Side-chain substitutions in a minibinder against a Vibrio acyltransferase

The target is an acyltransferase from Vibrio.

Target sequence: MSKIKHLSELPHRILVVLSQIFPNNATGCKLRGFVYKYKLKSAGKNLQIATGVIIDNPKNLIVGDNVYIGHNSWINAIGEGIEFGDEVMLGPSVHIVSNNHGYDYERKSSRFAPGCSKKICIGSGVWVGSGAFIGNGVQVGVGSTIGANSTVVKSLPEACVAVGSPAKVIKHHEK

Starting minibinder sequence: RVSLEEMRRMSREEVQALFRELLQAYVERGEMSEPLAREFVEILAEVFDDFGPEAVYLFYEVLRRHS

Here is the predicted structure of the unmutated complex.
């Protein structure tokens, strides 16, 4: 009987912790990118991850090529999960969560109320500014820019610039 | 088994060979694909170049203990 099966997750958790001691230069971010991608549903080439990134439910996260995830970002691919296209760039402290809790009207509480999950898709070439939040079911069109500290709770068209809480389109990149 | 002092004397190519052999156990158990293991060897070689043998030794110890 092999005991190696029972330990398969421990080396990965340790490698994730060790990867945090390396700086946010190209080599350090590539090392973290490789370590984190080992458990993702799928990942393209050249994933780069800054320090302090937490990915929950990694088996439901798909990332394309040349994705960058900035310092202290949190990605929770719970339920239906999350997909990033190619060249997606997340600034620091970006939060992306594919879940909502419901509300129990009798208890006036969400703690135990069942929630729902809808897939989040971030189109190729999207830049998500520092501190932004992207919520359940949001589709961000290819090449869009999300301003810093924006709260994106509705889908956005391609090639737009959206800012605010809640985020609104303020212009388009093209033309 | 390789000590830190021994690793300090290794070339980049010797470090790659060491990790290639070490990761083979993971590949044979189905815990890592062969292409993924080759990619990890190359990333660890870059860590060796940029951060030195001490940095790579941390990964060696973890992987060796669970190989």
């Amino acid at each position: 009987m092999s005991k190696i099966k029972h330990l398969s997750e421990l080396p990965h958790r340790i490698l994730v912790v060790l990867s945090q001691i390396f700086p946010n230069n190209a080599t350090g971010c590539k090392l973290r990118g490789f370590v984190y991608k080992y458990k993702l549903k799928s990942a393209g080439k050249n994933l780069q991850i800054a320090t302090g990134v937490i990915i929950d439910n990694p088996k439901n996260l798909i990332v394309g090529d040349n994705v960058y995830i900035g310092h202290n970002s949190w990605i929770n691919a719970i339920g239906e999960g999350i997909e990033f296209g190619d060249e997606v760039m997340l600034g620091p402290s970006v939060h992306i969560v594919s879940n909502n809790h419901g509300y129990d009207y009798e208890r006036k509480s969400s703690r135990f109320a069942p929630g729902c999950s809808k897939k989040i898709c971030i189109g190729s070439g999207v830049w998500v500014g520092s501190g932004a939040f992207i919520g359940n079911g949001v589709q961000v069109g290819v090449g869009s820019t999300i301003g810093a500290n924006s709260t994106v709770v509705k889908s956005l068209p391609e090639a737009c610039v959206a800012v605010g809480s809640p985020a609104k389109v303020i212009k388009h990149h093209e033309k | 088994r390789v000590s830190l002092e021994e690793m300090r004397r290794m070339s980049r190519e010797e470090v790659q060979a060491l990790f290639r052999e070490l990761l083979q156990a993971y590949v044979e158990r189905g815990e890592m694909s062969e292409p993924l293991a080759r990619e990890f060897v190359e990333i660890l070689a870059e860590v060796f170049d940029d951060f030195g043998p001490e940095a790579v030794y941390l990964f060696y110890e973890v992987l060796r203990r669970h190989s």

Every structure and every effect on binding described here is a computational prediction, not a measurement.

The first variant, Asp50Leu, alters the binder's third helix, where the aspartate rests against Thr27 of the target and forms a hydrogen bond with it. The substitution is predicted to impair binding, and the starting sequence remains the parent sequence. The variant cannot be placed on the target with confidence, so its contacts are unknown. Leucine is close to aspartate in size but has no polar atoms in its side chain, which suggests that the loss of a hydrogen-bonding partner for Thr27 is responsible.

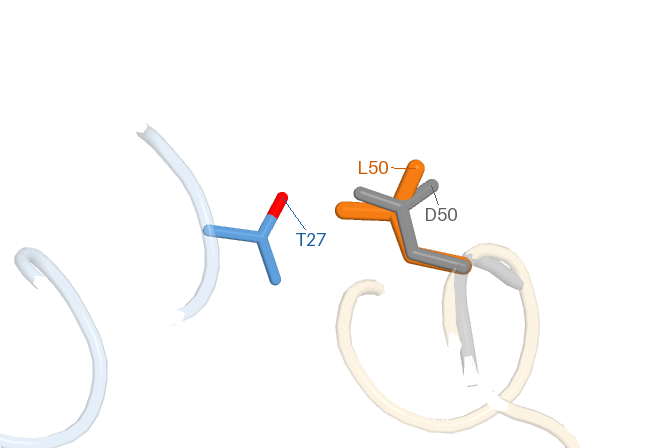
Asp50Leu beside target Thr27, with the variant laid onto the parent's pose, the old side chain in gray, the new one in orange and the target residue in blue. In every panel, a dashed line is a polar contact in that particular model; the text follows the consensus of the predictions, so the two can differ.

Arg29Trp puts a large aromatic ring in the second helix, in place of an arginine that only grazes target Ile4. The variant is predicted to be indistinguishable from the parent sequence and is not carried forward. The tryptophan finds no lasting contact, and a hydrogen bond from the backbone of binder Glu31 to target Tyr38 disappears. A large nonpolar surface presumably offers little when it has nothing to settle against.

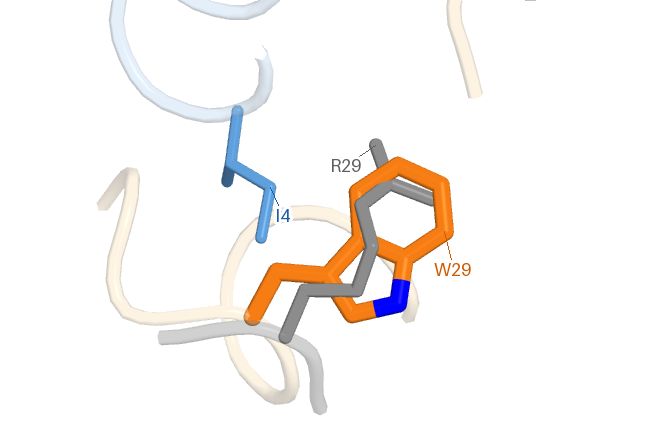
Arg29Trp with target Ile4.

Leu63Ile exchanges one isomer for another in the fourth helix, where the leucine makes only glancing contact with target Leu15. With this substitution, the predicted hold of the binder on the target is essentially unchanged, and the parent sequence stays. The variant has no reliable pose, so the reading is tentative, but a peripheral residue may well be indifferent to where its side chain branches.

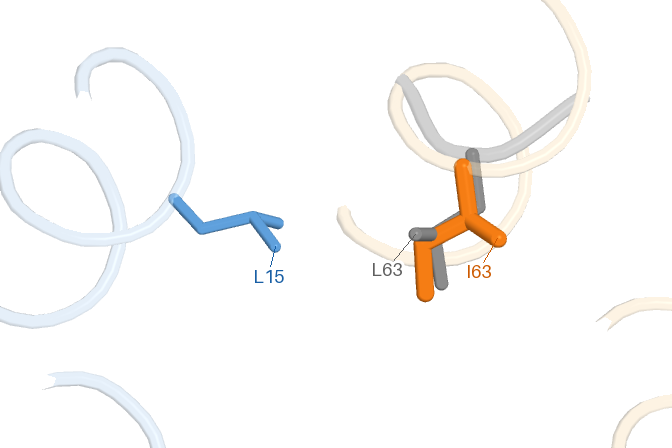
Leu63Ile with target Leu15.

Val62Met affects the neighboring position, where the valine lies against Ile14 and Leu15 in a target helix. The Val62Met variant is expected to bind the target worse and is set aside. No dependable arrangement of the complex emerges. Both side chains are nonpolar, so the likely difficulty is shape: the longer, more flexible methionine may fit poorly where a compact valine suffices.

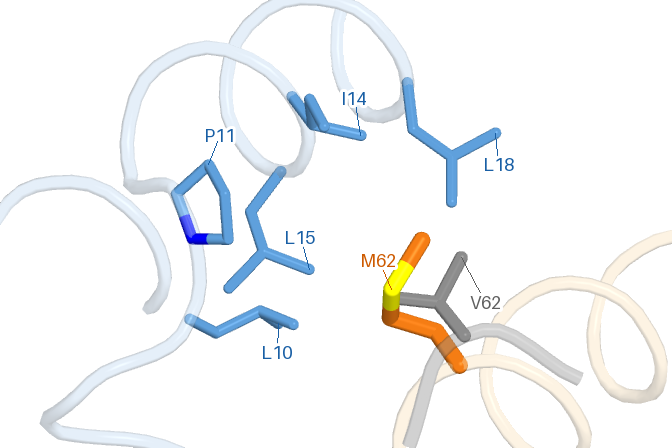
Val62Met among target Leu10, Pro11, Ile14, Leu15 and Leu18.

Ser67Val makes the binder's C-terminal residue nonpolar. The serine lies beyond the fourth helix and has no persistent contact with the target. The computed effect on binding is neutral, and the serine is retained. The variant's pose is uncertain, although the result is reasonable for a chain end that lies away from the target.

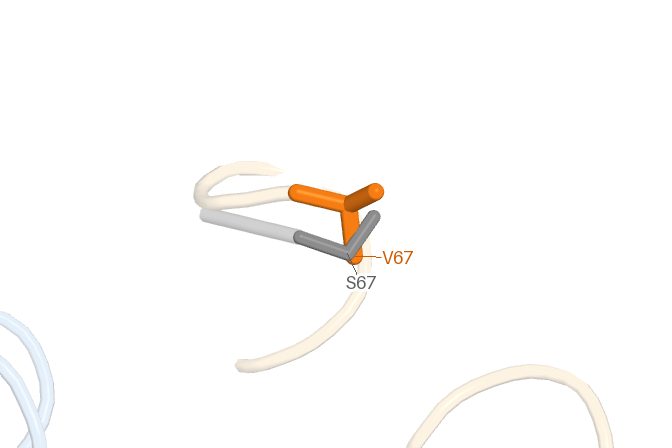
Ser67Val, with no target residue near enough to be drawn.

Asp50Glu returns to the aspartate that touches and hydrogen-bonds to target Thr27, lengthening it by one methylene group. This is expected to make little difference to binding, and the parent sequence stands. The glutamate preserves both interactions with Thr27 and adds a hydrogen bond to target Asn25. Taken with the leucine variant, this suggests that the position needs a hydrogen-bond acceptor but tolerates some variation in length. The added bond may be offset by the cost of ordering a more flexible side chain.

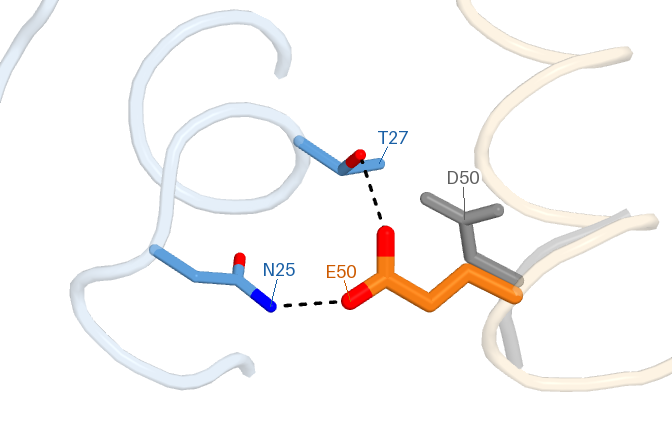
Asp50Glu with target Asn25 and Thr27.

Ala55Leu enlarges a residue of the fourth helix whose methyl group sits against Phe22, in a target loop. The variant is modelled as a looser binder than the parent sequence and is dropped. Its position on the target is unresolved. A plausible explanation is crowding: where an alanine already reaches the aromatic ring, three more carbons may push the two surfaces apart.

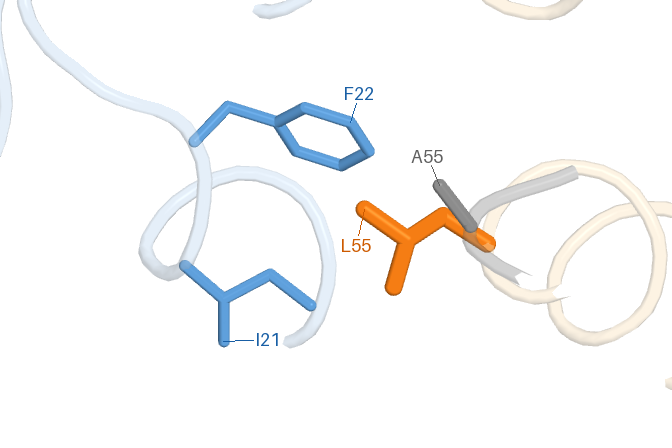
Ala55Leu with target Ile21 and Phe22.

Pro35Asp introduces a negative charge near the start of the third helix, replacing a proline that makes no sustained contact with the target. With Pro35Asp, the modelled hold on the target tightens, and this variant becomes the parent sequence. The aspartate makes no sustained contact either, so the contacts do not explain the gain. The effect may be indirect, since aspartate suits the positive end of a helix dipole and removing proline relaxes a constraint on the backbone.

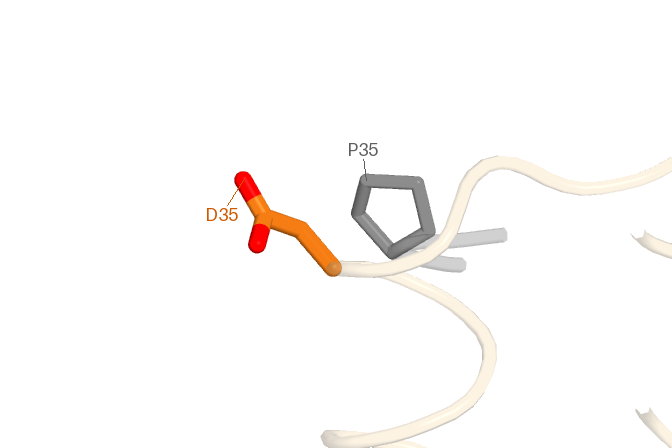
Pro35Asp, with no target residue within drawing range.

Phe51Ser removes an aromatic ring at the far end of the third helix, where it lies against target Phe22, Pro23 and Thr27. The Phe51Ser variant is predicted to bind worse, so the parent sequence is kept. No trustworthy pose is obtained. Aromatic rings pair well with other aromatic rings and with proline, and a small polar serine probably leaves this patch uncovered.

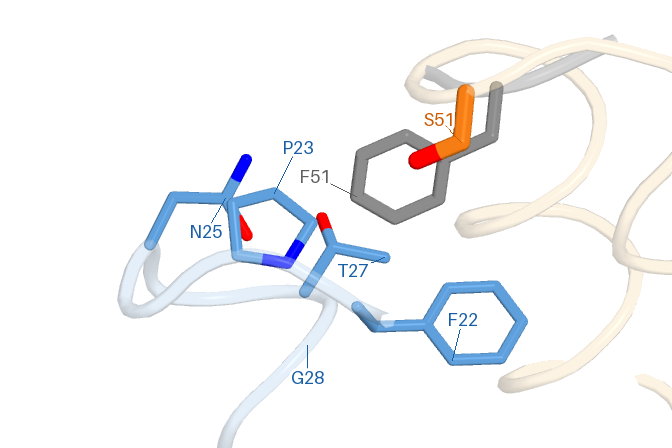
Phe51Ser with target Phe22, Pro23, Asn25, Thr27 and Gly28.

Phe51Arg replaces the same ring, the partner of target Phe22, Pro23 and Thr27, with a long, positively charged side chain. The predicted effect is strongly unfavorable, and the phenylalanine stays. Again the complex cannot be modelled confidently. Bulk alone is evidently insufficient, and the larger penalty than with serine may reflect the cost of drawing a charge out of water onto a mostly nonpolar surface.

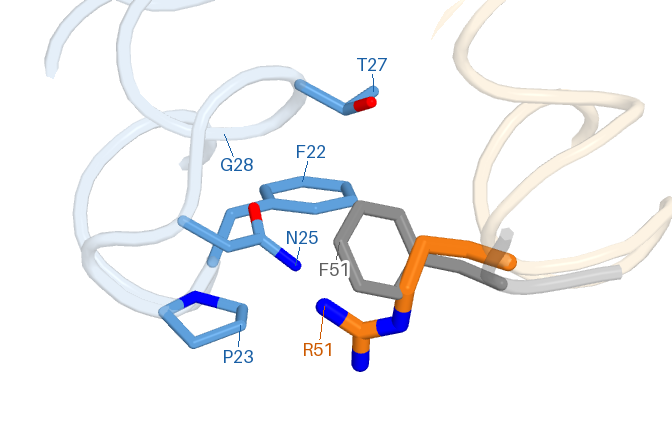
Phe51Arg with target Phe22, Pro23, Asn25, Thr27 and Gly28.

Phe59Leu trims a residue in the middle of the fourth helix, where the phenylalanine contacts target Leu15, Leu18, Phe22 and Leu31. The substitution is predicted to improve binding, and it joins Pro35Asp in the parent sequence. Of the former partners, the leucine retains only Leu31, so the contacts alone do not account for the result. One possibility is that the rigid ring is somewhat too large for the space, and that a smaller nonpolar residue lets the surrounding helices seat more comfortably.

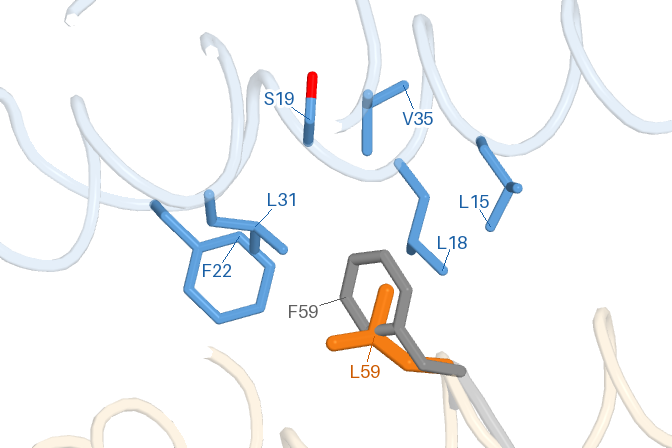
Phe59Leu among target Leu15, Leu18, Ser19, Phe22, Leu31 and Val35.

Leu36Asp places a carboxylate next to Asp35 in the third helix, replacing a leucine that leans on target Phe34. The variant is expected to bind far more tightly than the parent sequence and takes its place. The aspartate still touches Phe34, and it also forms a salt bridge with target Lys37 and a hydrogen bond with target Tyr38. The gain plausibly comes from matching a mixed surface, where leucine could use the aromatic ring but could not pair with the amine and hydroxyl nearby.

Other contacts shift as well. Binder Tyr26 now meets target Leu10 and Pro11, and binder Glu31 meets target Glu9 while giving up its backbone hydrogen bond to Tyr38. Binder Val47 and Asp50 cease to pack against target Leu31 and Thr27, respectively. Part of the benefit may therefore come from a small reseating of the whole binder.

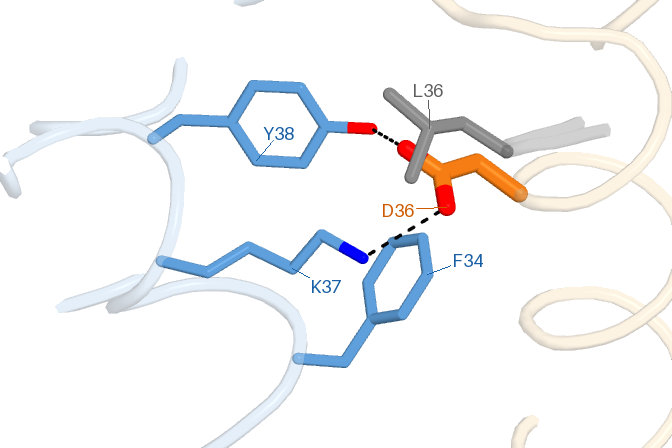
Leu36Asp with target Phe34, Lys37 and Tyr38.

Leu58Met lengthens a side chain of the fourth helix that only brushes target Leu18 and Ile21. With Leu58Met, the computed hold on the target stays about the same, and the substitution is not adopted. The methionine does pack against Leu18, Ile21 and Phe22. As at position 50, additional contact brings no clear advantage, perhaps because a flexible side chain loses about as much by being immobilized as it gains.

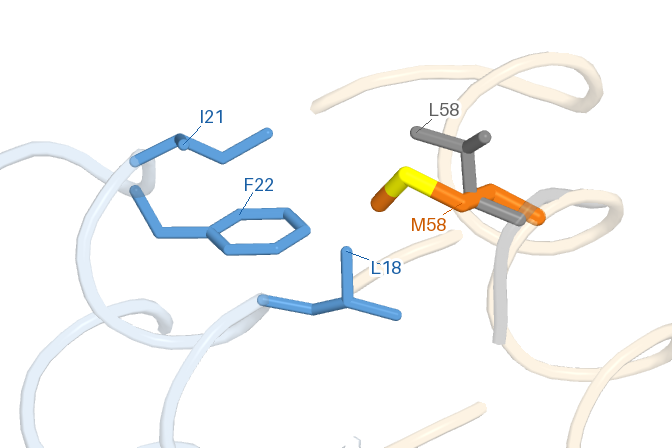
Leu58Met with target Leu18, Ile21 and Phe22.

Phe51Asp puts a short, negatively charged side chain in place of the ring that covers target Phe22, Pro23 and Thr27. The Phe51Asp variant is expected to bind far worse, and the parent sequence is unchanged. The aspartate keeps contact with Phe22 alone. Farther away, binder His66 gains a contact with target Leu10, but Tyr26 loses Leu10 and Pro11, and Glu31 loses Glu9. Serine, arginine and aspartate together suggest that this site needs a broad nonpolar face and is especially intolerant of charge, whatever its sign.

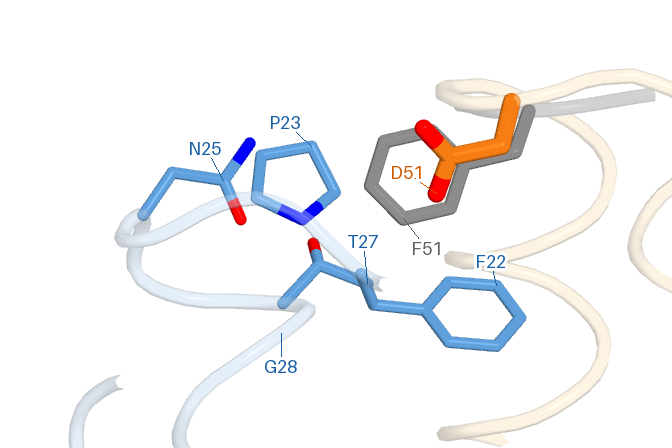
Phe51Asp with target Phe22, Pro23, Asn25, Thr27 and Gly28.

Glu46Asp shortens an acidic residue of the third helix that rests on target Thr27 and forms a salt bridge with target Lys30. The prediction is for no appreciable effect, and the glutamate is kept. The aspartate still touches Thr27 but loses the salt bridge, while binder Val47 gains contact with Thr27 and binder Phe51 with target Asn25. The bridge may contribute little, as is common for ion pairs exposed to water, or the new packing may compensate for it.

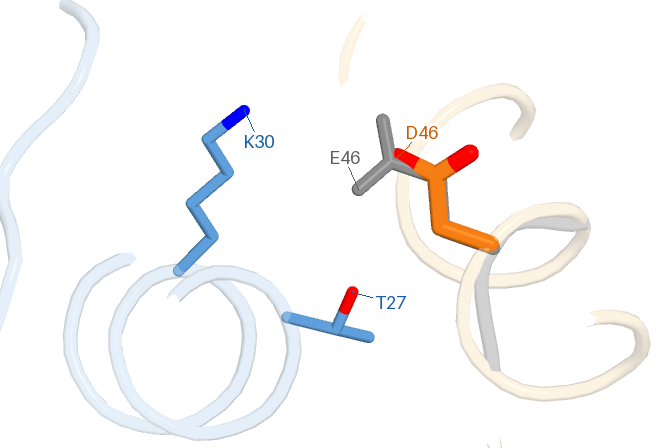
Glu46Asp with target Thr27 and Lys30.

The best design overall carries Pro35Asp, Phe59Leu and Leu36Asp. It is predicted to bind far better than the starting sequence, and its interface is modelled with confidence.

Final minibinder sequence: RVSLEEMRRMSREEVQALFRELLQAYVERGEMSEDDAREFVEILAEVFDDFGPEAVYLLYEVLRRHS

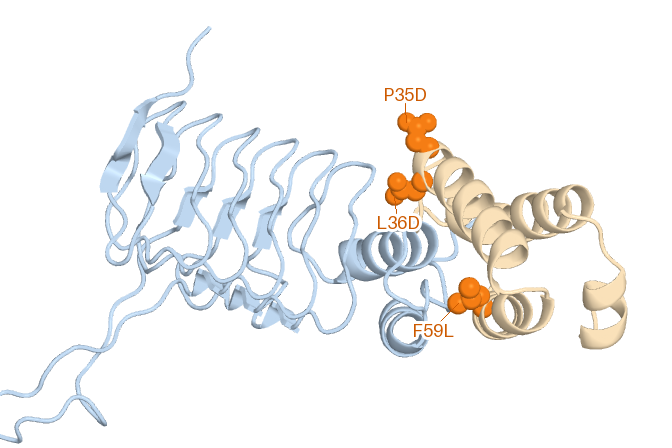
The whole final complex, with the target in pale blue, the binder in pale orange and the side chains that differ from the start as orange spheres.

For this target, the predictions favor a nonpolar core of carefully matched size, supplied mainly by the binder's third and fourth helices. Binder position 51 is best served by phenylalanine, against target Phe22, Pro23 and Thr27. Position 55 favors a small alanine against Phe22, position 59 a leucine against Leu31, and position 62 a compact valine against Pro11, Ile14 and Leu15. Binder Tyr26, Met32, Phe40, Ile43, Val47 and His66 complete the modelled packing, chiefly on target Leu10, Pro11, Phe22, Leu31 and Phe34, although their preferences are untested.

Around this core, the predictions favor acidic side chains. Aspartate at binder position 36, paired with target Lys37 and Tyr38, gives the largest predicted gain, and aspartate at 35 helps without steady contact. Either aspartate or glutamate serves at 50, as a hydrogen-bond acceptor for Thr27, and at 46, where the salt bridge to Lys30 appears dispensable. The predictions argue against polar and especially charged residues at 51, added bulk at 55 or 62, a ring as large as phenylalanine at 59, and a nonpolar residue at 50. The substitutions tried at the peripheral positions 29, 58, 63 and 67 offer no predicted advantage.